# A nanobody interface with Immunity protein 53

The starting design is a nanobody (VHH) modelled against Immunity protein 53 from Flavobacteriales, where it lies across a set of strands and a neighbouring helix.

Target sequence, possibly one domain of the protein: MEIIDWIQDWFKGNCDGEWEQREAIQITTSDNPGWELEIDVSNTSLAMITIPWILNENSKDDWYGVKIENQRFSASGDAGKLKFLLGLFRETVEKIEGMDA

Starting nanobody: DVQLVESGGGLVQPGGSLRLSCAASGFTFSDYDMGWFRQAPGKEREFIGAIDNTGKFEFYAVSEWGRFTISRDNSKNTLYLQMNSLRPEDTAVYYCAAQDASLTGAERRFQYWGQGTLVTVSS

The predicted pose of the binder on its target:
Amino acid sequence: MEIIDWIQDWFKGNCDGEWEQREAIQITTSDNPGWELEIDVSNTSLAMITIPWILNENSKDDWYGVKIENQRFSASGDAGKLKFLLGLFRETVEKIEGMDA
Amino acid sequence: DVQLVESGGGLVQPGGSLRLSCAASGFTFSDYDMGWFRQAPGKEREFIGAIDNTGKFEFYAVSEWGRFTISRDNSKNTLYLQMNSLRPEDTAVYYCAAQDASLTGAERRFQYWGQGTLVTVSS
């Protein structure tokens, strides 16, 4: 499934009349330059999970970072990373949904 | 044959620290995501956290609030759990588990489990 189709389906599946009215998904640019992705993951499978800040930096033009804290998925990356950051969110959701307790 | 062997459990006072190890053999360690679970007597098994096959991504249950740190050393085929600020409620048998990192969706399950190591937190 294409990543845009996936995130659209994921968003639709999480709408409950309230969640989508409160900054559910935000994509913005940064002055690095780069991209920032913020997703409210309350009432999702990710709500019970934290990820400490992870920075993966190969160069000034090849980097990304991610965390989950306070029920918010936060990721950023260089100007070429928009699709990658969305893919990272998808991968995170799929890994957590596969975990049993 | 696949083996996961936990060690480092024991008796510790409230507020203390322990470091658990999980030695793995019989499979390519760097192809597996690793997790820690615990089970107190009479309770269901509880997820603590996981670390991906590369060691780059760490996942923690929110209930731990930063008291535990998962790490792995792929050169030594060993998974670790550092536990700080221990409470009597942390008393349980602690298990490590392995899940093939290439599996996705409904096929994802922790496939291999250790026998566990007992942690007792008591004054």
């Amino acid at each position: 499934m294409e990543i845009i189709d996936w995130i659209q389906d994921w968003f639709k599946g999480n709408c409950d009349g309230e969640w989508e009215q409160r900054e559910a998904i935000q994509i913005t640019t940064s002055d690095n330059p780069g991209w920032e992705l913020e997703i409210d993951v309350s009432n999702t499978s990710l709500a019970m999970i934290t990820i400490p800040w992870i920075l993966n930096e190969n160069s000034k033009d090849d980097w990304y970072g991610v965390k989950i804290e306070n029920q918010r998925f936060s990721a950023s990356g260089d100007a070429g990373k928009l699709k990658f950051l969305l893919g990272l969110f998808r991968e995170t959701v799929e890994k957590i949904e596969g975990m049993d307790a | 044959d696949v083996q996961l062997v936990e060690s480092g459990g024991g008796l510790v006072q409230p507020g203390g620290s322990l470091r658990l190890s999980c030695a793995a053999s019989g499979f390519t360690f760097s192809d597996y995501d690793m997790g820690w679970f615990r089970q107190a007597p009479g309770k269901e098994r509880e997820f603590i956290g996981a670390i991906d096959n590369t060691g780059k991504f760490e996942f923690y249950a929110v209930s731990e609030w930063g008291r535990f740190t998962i790490s792995r050393d792929n050169s030594k085929n060993t998974l670790y759990l550092q536990m700080n600020s221990l409470r009597p409620e942390d008393t349980a048998v602690y298990y490590c588990a392995a899940q093939d990192a290439s599996l996705t969706g409904a096929e994802r399950r922790f496939q291999y489990w250790g026998q566990g190591t007992l942690v007792t937190v008591s004054s």

Residues are numbered sequentially along each chain, without an antibody numbering scheme. All structures are computed, and each outcome reflects a prediction about the interface rather than a measured affinity.

Binder Phe57 and Phe59, in CDR2, cover hydrophobic residues of the strands and helix, while framework Tyr60 and Val62 form backbone hydrogen bonds with target Thr50 and Met48. Binder Phe47, Ala50 and Phe110 gather around target Met99, and binder Asp33 and Arg108 meet target Lys95. Each round edits the reference, meaning the best design so far, and is compared with it.

## Around target Lys95 and the strands

Round 1 makes D33E in CDR1, where the aspartate forms a salt bridge with target Lys95. Predicted affinity falls. The variant cannot be placed reliably on the target, so its contacts are unknown. Since the charge is unchanged, glutamate's extra length may be the difficulty.

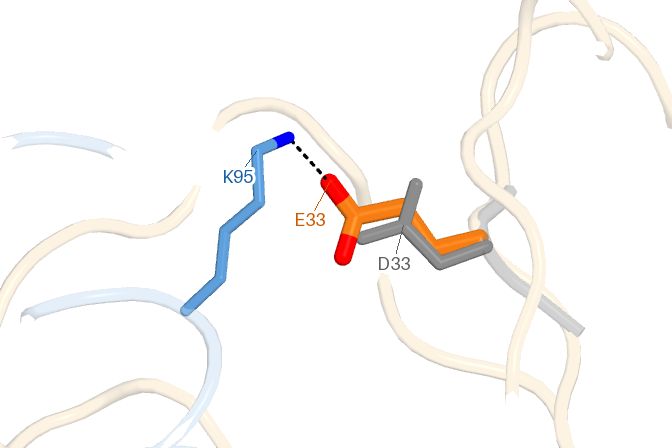
D33E beside target Lys95, with the old side chain in gray, the new one in orange and the target in blue. In every panel, a dashed line is a polar contact in that particular model; a bond that most other predictions lack is treated as absent in the text.

Round 2 tries R108Q in CDR3. The arginine rests against target Lys95 and Gly98, bringing two positive charges close together. The edit is expected to hurt. No dependable model of the complex shows why, but removing the like charge is evidently not enough to help.

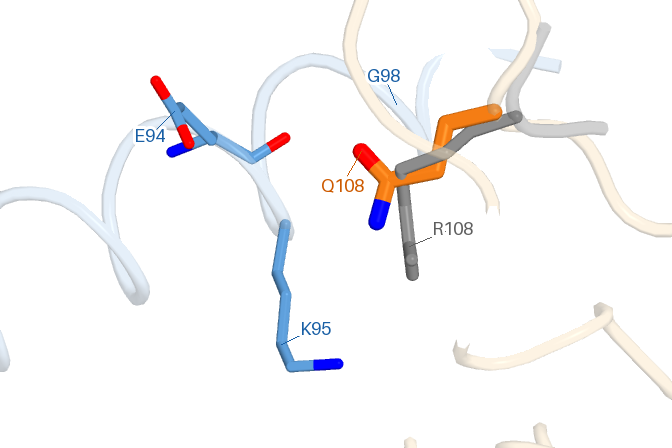
R108Q with target Glu94, Lys95 and Gly98.

In round 3, E58T replaces a CDR2 glutamate that only grazes target Thr50, Ile51, Pro52 and Ile54. It is predicted to weaken binding. The variant's placement is uncertain, and such faint original contacts do not explain the loss.

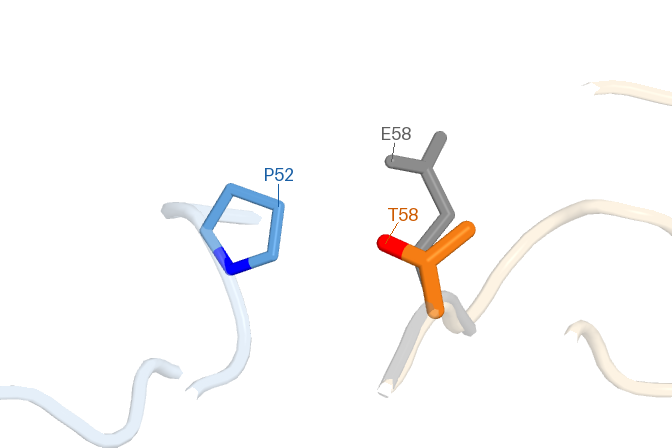
E58T near target Pro52, with the variant laid onto the reference's pose.

Round 4, F59E, changes a ring that lies against target Ile49, Ile51 and Ile96. Predicted affinity falls, and no clear binding arrangement emerges. A carboxylate among isoleucines would probably give up its surrounding water without finding a polar partner.

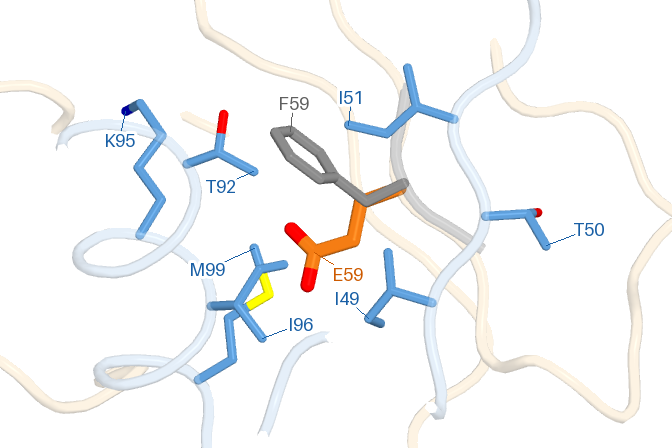
F59E superimposed on the reference's pose, among target residues including Ile49, Ile51 and Ile96.

Round 5 returns to the binder arginine beside target Lys95 and Gly98 with R108Y. Predicted affinity is about the same, and the starting design remains the reference. Tyrosine leans on both residues, although binder Gln99 loses its hydrogen bond to the target Gly98 backbone. The ring may stand in for the nonpolar stem of arginine.

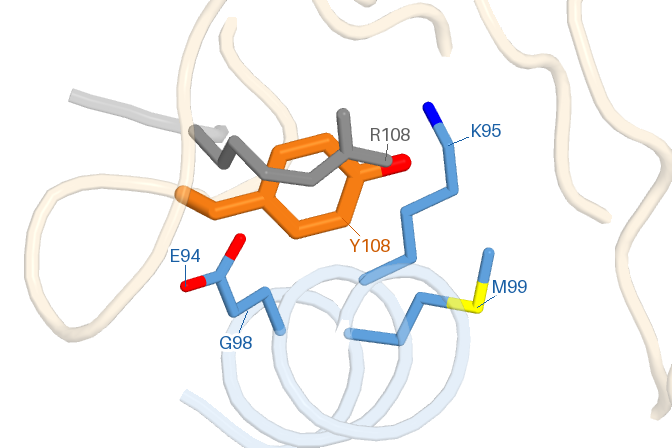
R108Y with target Glu94, Lys95, Gly98 and Met99.

Round 6 makes A101E, at a binder CDR3 alanine in marginal contact with target Lys95. This is expected to hurt. With no trustworthy geometry for the variant, the cause is unclear, but a nearby lysine does not guarantee that an added acid will be useful.

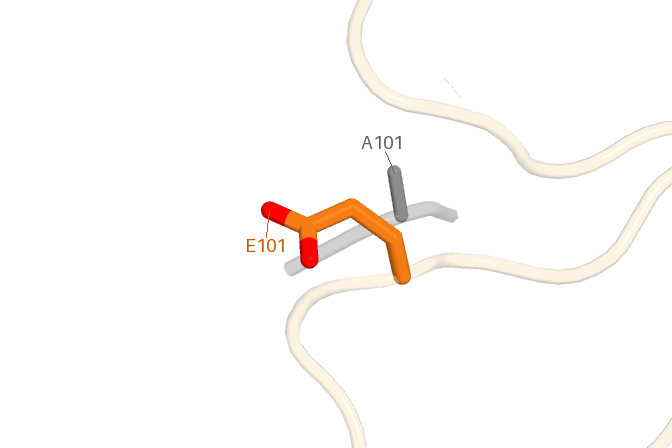
A101E in the binder, with no target residue close enough to be drawn.

Round 7, F59H, puts a different ring where phenylalanine meets target Ile49, Ile51 and Ile96. The edit is predicted to weaken binding and leaves the binder's position unsettled. Histidine and glutamate are both more polar than phenylalanine, which suggests that this patch needs hydrophobic surface and that aromaticity alone is insufficient.

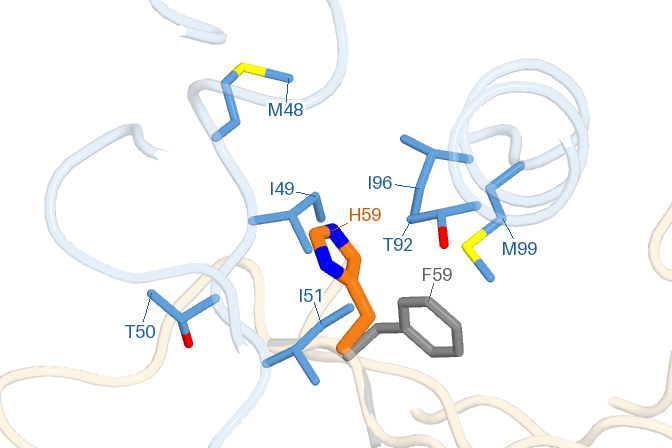
F59H overlaid on the reference's pose, near target residues including Ile49, Ile51 and Ile96.

## Around target Gly98 and Met99

Round 8 tests R109Q, at a CDR3 arginine that brushes target Gly98 and Asp100. Predicted affinity holds steady, and the edit is not kept. Glutamine retains only a faint contact with Gly98, consistent with a peripheral position.

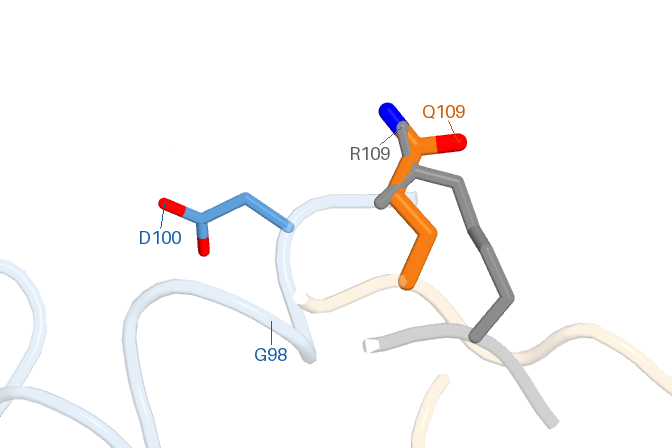
R109Q with target Gly98 and Asp100.

Round 9 makes F110L in CDR3, where the phenylalanine presses against target Met99. Predicted affinity rises sharply, and this variant becomes the reference.

Leucine still contacts the methionine, and packing spreads elsewhere: binder Phe37 reaches target Met99, binder Phe59 reaches target Thr92, and binder Asp33 settles against target Lys95. Target Gly98 loses its hydrogen bond from binder Gln99 and its packing with binder Arg108. The smaller side chain plausibly lets the two surfaces seat together better, outweighing those losses.

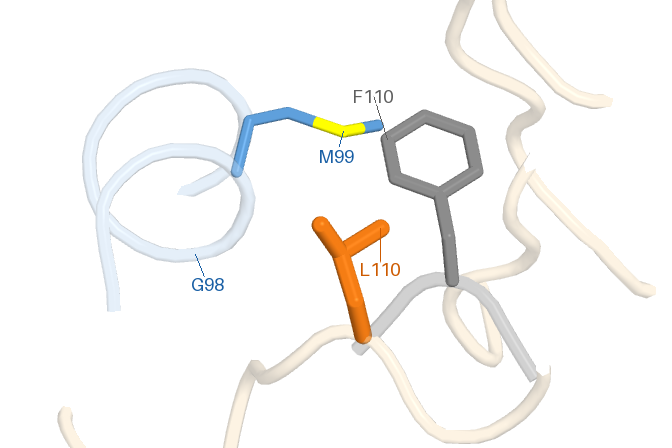
F110L with target Gly98 and Met99.

Round 10, A50Y, changes a CDR2 alanine that also adjoins target Met99. It is predicted to weaken binding greatly. Tyrosine touches both Lys95 and Met99 of the target, but binder Asp33, Trp65 and Gln99 lose their packing against target Lys95, Thr50 and Gly98, respectively. The large ring probably acts as a wedge, gaining contact at the expense of the wider interface.

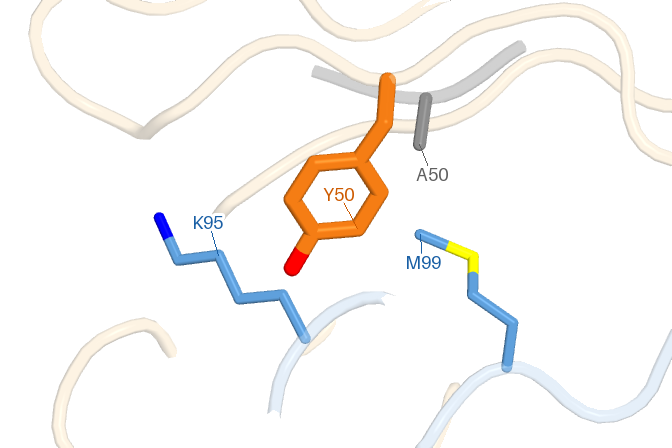
A50Y with target Lys95 and Met99.

## CDR2 across the strands and helix

In round 11, F57M replaces the ring that covers target Ile54, Tyr64, Val66 and Leu88. The edit is expected to help and joins F110L in the reference. Methionine keeps target Val66 and Leu88 and picks up Ile51, while leaving Ile54 and Tyr64. A flexible hydrophobic chain may follow this uneven surface better than a rigid ring.

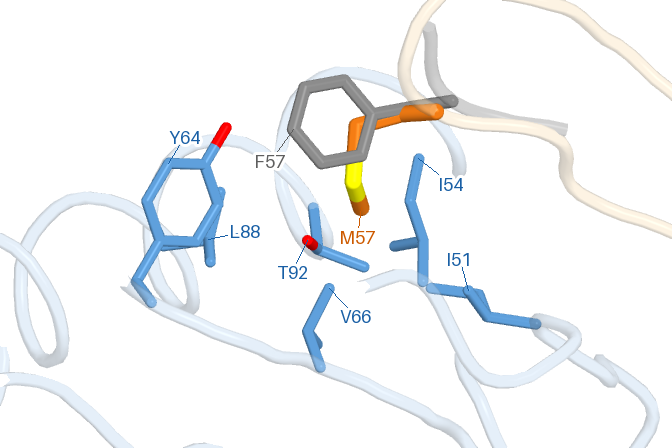
F57M with target Ile51, Ile54, Tyr64, Val66, Leu88 and Thr92.

Round 12 tries N53D, at a binder asparagine with no consistent target contact. Predicted affinity is essentially unchanged, so the reference stands. Aspartate just reaches target Lys95. Binder Gln99 gains a hydrogen bond to the backbone of target Met99, while binder Phe37 and Phe47 lose their packing on that residue. These shifts may cancel out.

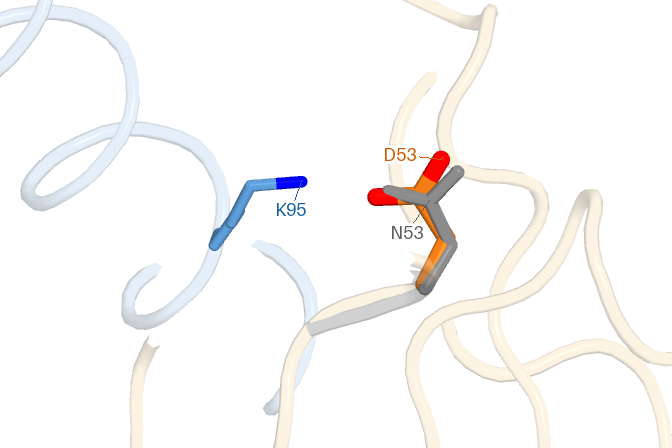
N53D with target Lys95.

## CDR3 and CDR1 along the helix

Round 13, R109L, revisits the binder arginine that now only skims target Gly98. The edit is expected neither to help nor to hurt, and is set aside. Leucine lightly touches target Gly98 and Ala101. Binder Trp65 gains packing with target Pro52, and binder Gln99 loses it with target Gly98. Charged, polar and hydrophobic residues all fare similarly here, so this side chain probably contributes little.

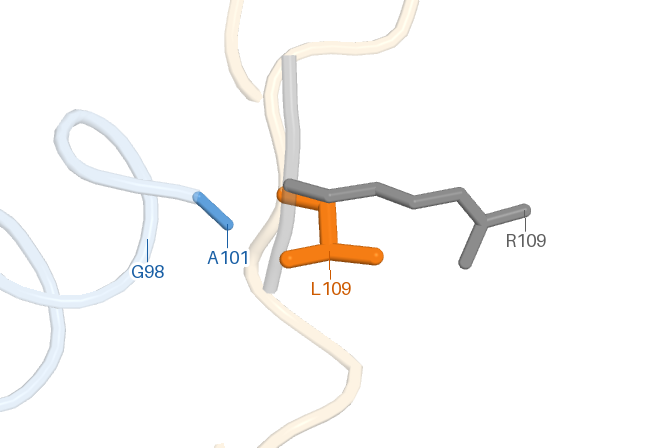
R109L with target Gly98 and Ala101.

Round 14 makes Q99H. In the current reference, this binder glutamine hydrogen-bonds to the backbone of target Lys95 and lies against Gly98 and Met99. Predicted affinity falls steeply. Histidine holds no lasting contact with the target, and binder Arg108 loses packing with target Glu94, although binder Val62 gains it with target Thr50. The ring seemingly cannot reproduce the reach and orientation of glutamine's amide.

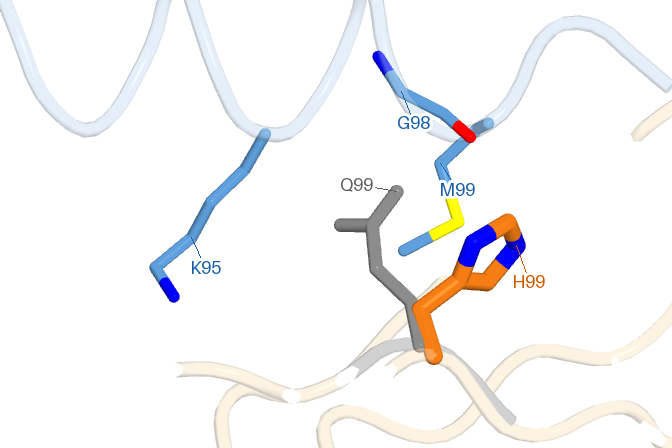
Q99H with target Lys95, Gly98 and Met99.

In round 15, D33L replaces the binder aspartate that both touches target Lys95 and pairs with its charge. Predicted affinity stays level, and aspartate is retained. Leucine lies against target Lys95 and Met99, and new backbone hydrogen bonds link binder Tyr60 to target Thr50 and binder Leu110 to target Gly98. Binder Phe59 and Gln99 lose some packing. The new contacts may make up for the salt bridge, since lysine offers a nonpolar stem as well as a charged tip.

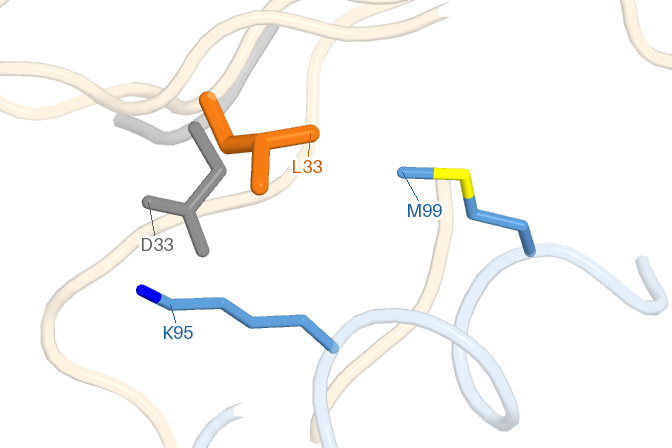
D33L with target Lys95 and Met99.

Round 16 reverses a charge with R108D. The binder arginine now forms salt bridges with target Glu91 and Glu94 and rests against Glu94 and Lys95. There is little change in predicted affinity, and the edit is not carried forward. Aspartate instead contacts target Ala101. Binder Val62 trades target Ile49 for Thr50, binder Phe47 leaves target Met99, and binder Gly105 loses its backbone hydrogen bond to target Glu94. The contacts do not explain why so much rearrangement costs so little.

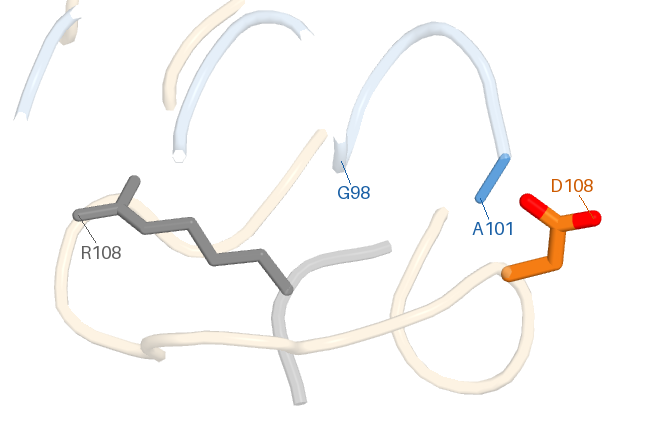
R108D with target Gly98 and Ala101, the old binder laid onto the new pose.

## The CDR2 rim and the CDR3 loop

Round 17 makes K56I, at a CDR2 lysine in glancing contact with target Ile54 and Asn56. It is predicted to strengthen binding, and the reference becomes K56I+F57M+F110L. Isoleucine itself only brushes those residues and target Tyr64, but binder Met57 now packs against target Ile54, and binder Glu58 against target Pro52. The benefit may be indirect, with the branched side chain favoring a loop shape that brings its neighbours closer.

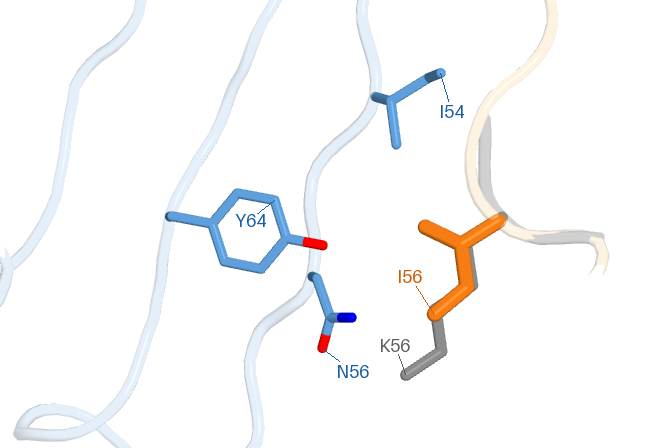
K56I with target Ile54, Asn56 and Tyr64.

Round 18, A106G, removes the methyl group of a CDR3 alanine that has no regular partner on the target. Predicted affinity is much the same, and the reference is unchanged. Glycine also makes no persistent contact, while binder Phe59 loses its packing with target Lys95. The methyl group appears dispensable.

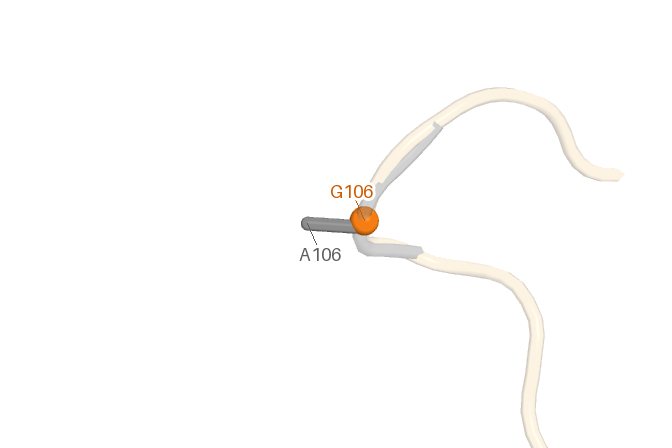
A106G, with no target residue near enough to be shown.

Round 19 tests Q99L, at the binder glutamine that bonds to the target Lys95 backbone and touches Gly98 and Met99. The edit is expected to hurt and is not kept. Leucine preserves the packing but cannot form the hydrogen bond. Among mixed changes elsewhere, binder Phe59 gains target Ile49, binder Met57 loses target Leu88, and binder Arg108 loses its salt bridge with target Glu91. Together with the steeper predicted loss for histidine, this suggests that glutamine's packing and hydrogen bond both matter.

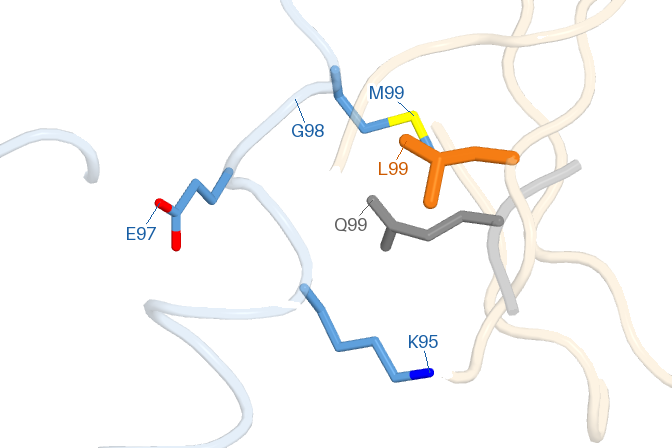
Q99L with target Lys95, Glu97, Gly98 and Met99.

## The interface as a whole

The best design in the series is K56I+F57M+F110L, with predicted affinity far above that of the start and a confidently modelled interface.

Its sequence: DVQLVESGGGLVQPGGSLRLSCAASGFTFSDYDMGWFRQAPGKEREFIGAIDNTGIMEFYAVSEWGRFTISRDNSKNTLYLQMNSLRPEDTAVYYCAAQDASLTGAERRLQYWGQGTLVTVSS

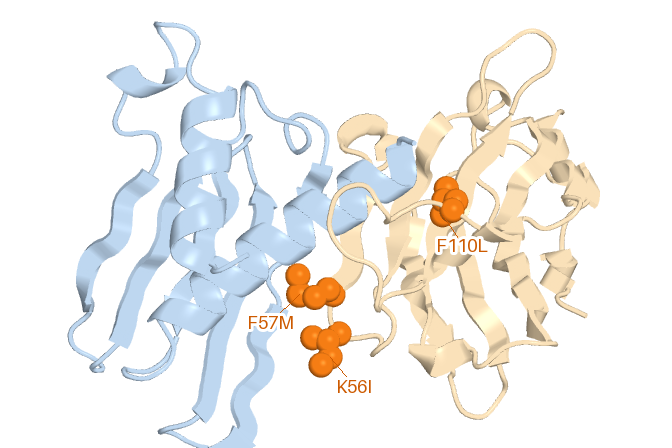
The final complex, with the target in pale blue, the binder in pale orange and the side chains that differ from the start as orange spheres.

The predictions favor a close hydrophobic fit around target Met99, supplied by binder Phe37, Phe47, Ala50 and Leu110. Extra bulk is best avoided at two of these positions: leucine is strongly preferred to phenylalanine at 110, and alanine to tyrosine at 50.

Over the target's strands and the adjoining helix, they favor nonpolar CDR2 side chains: isoleucine at 56, flexible methionine at 57 and phenylalanine at 59, where polar replacements are expected to hurt. Binder Glu58 is preferred to threonine, and binder Tyr60 and Val62 provide backbone pairing with target Thr50 and Met48.

Along the helix, they favor glutamine at binder position 99, able both to pack and to hydrogen-bond to the target backbone. Charge matching is a less dependable guide. Binder position 33 accepts aspartate or leucine, and 108 accepts arginine, tyrosine or aspartate, while glutamate at binder 33 or 101 and glutamine at 108 are disfavored in the starting design. Binder positions 53, 106 and 109 tolerate the substitutions tried, with no predicted gain.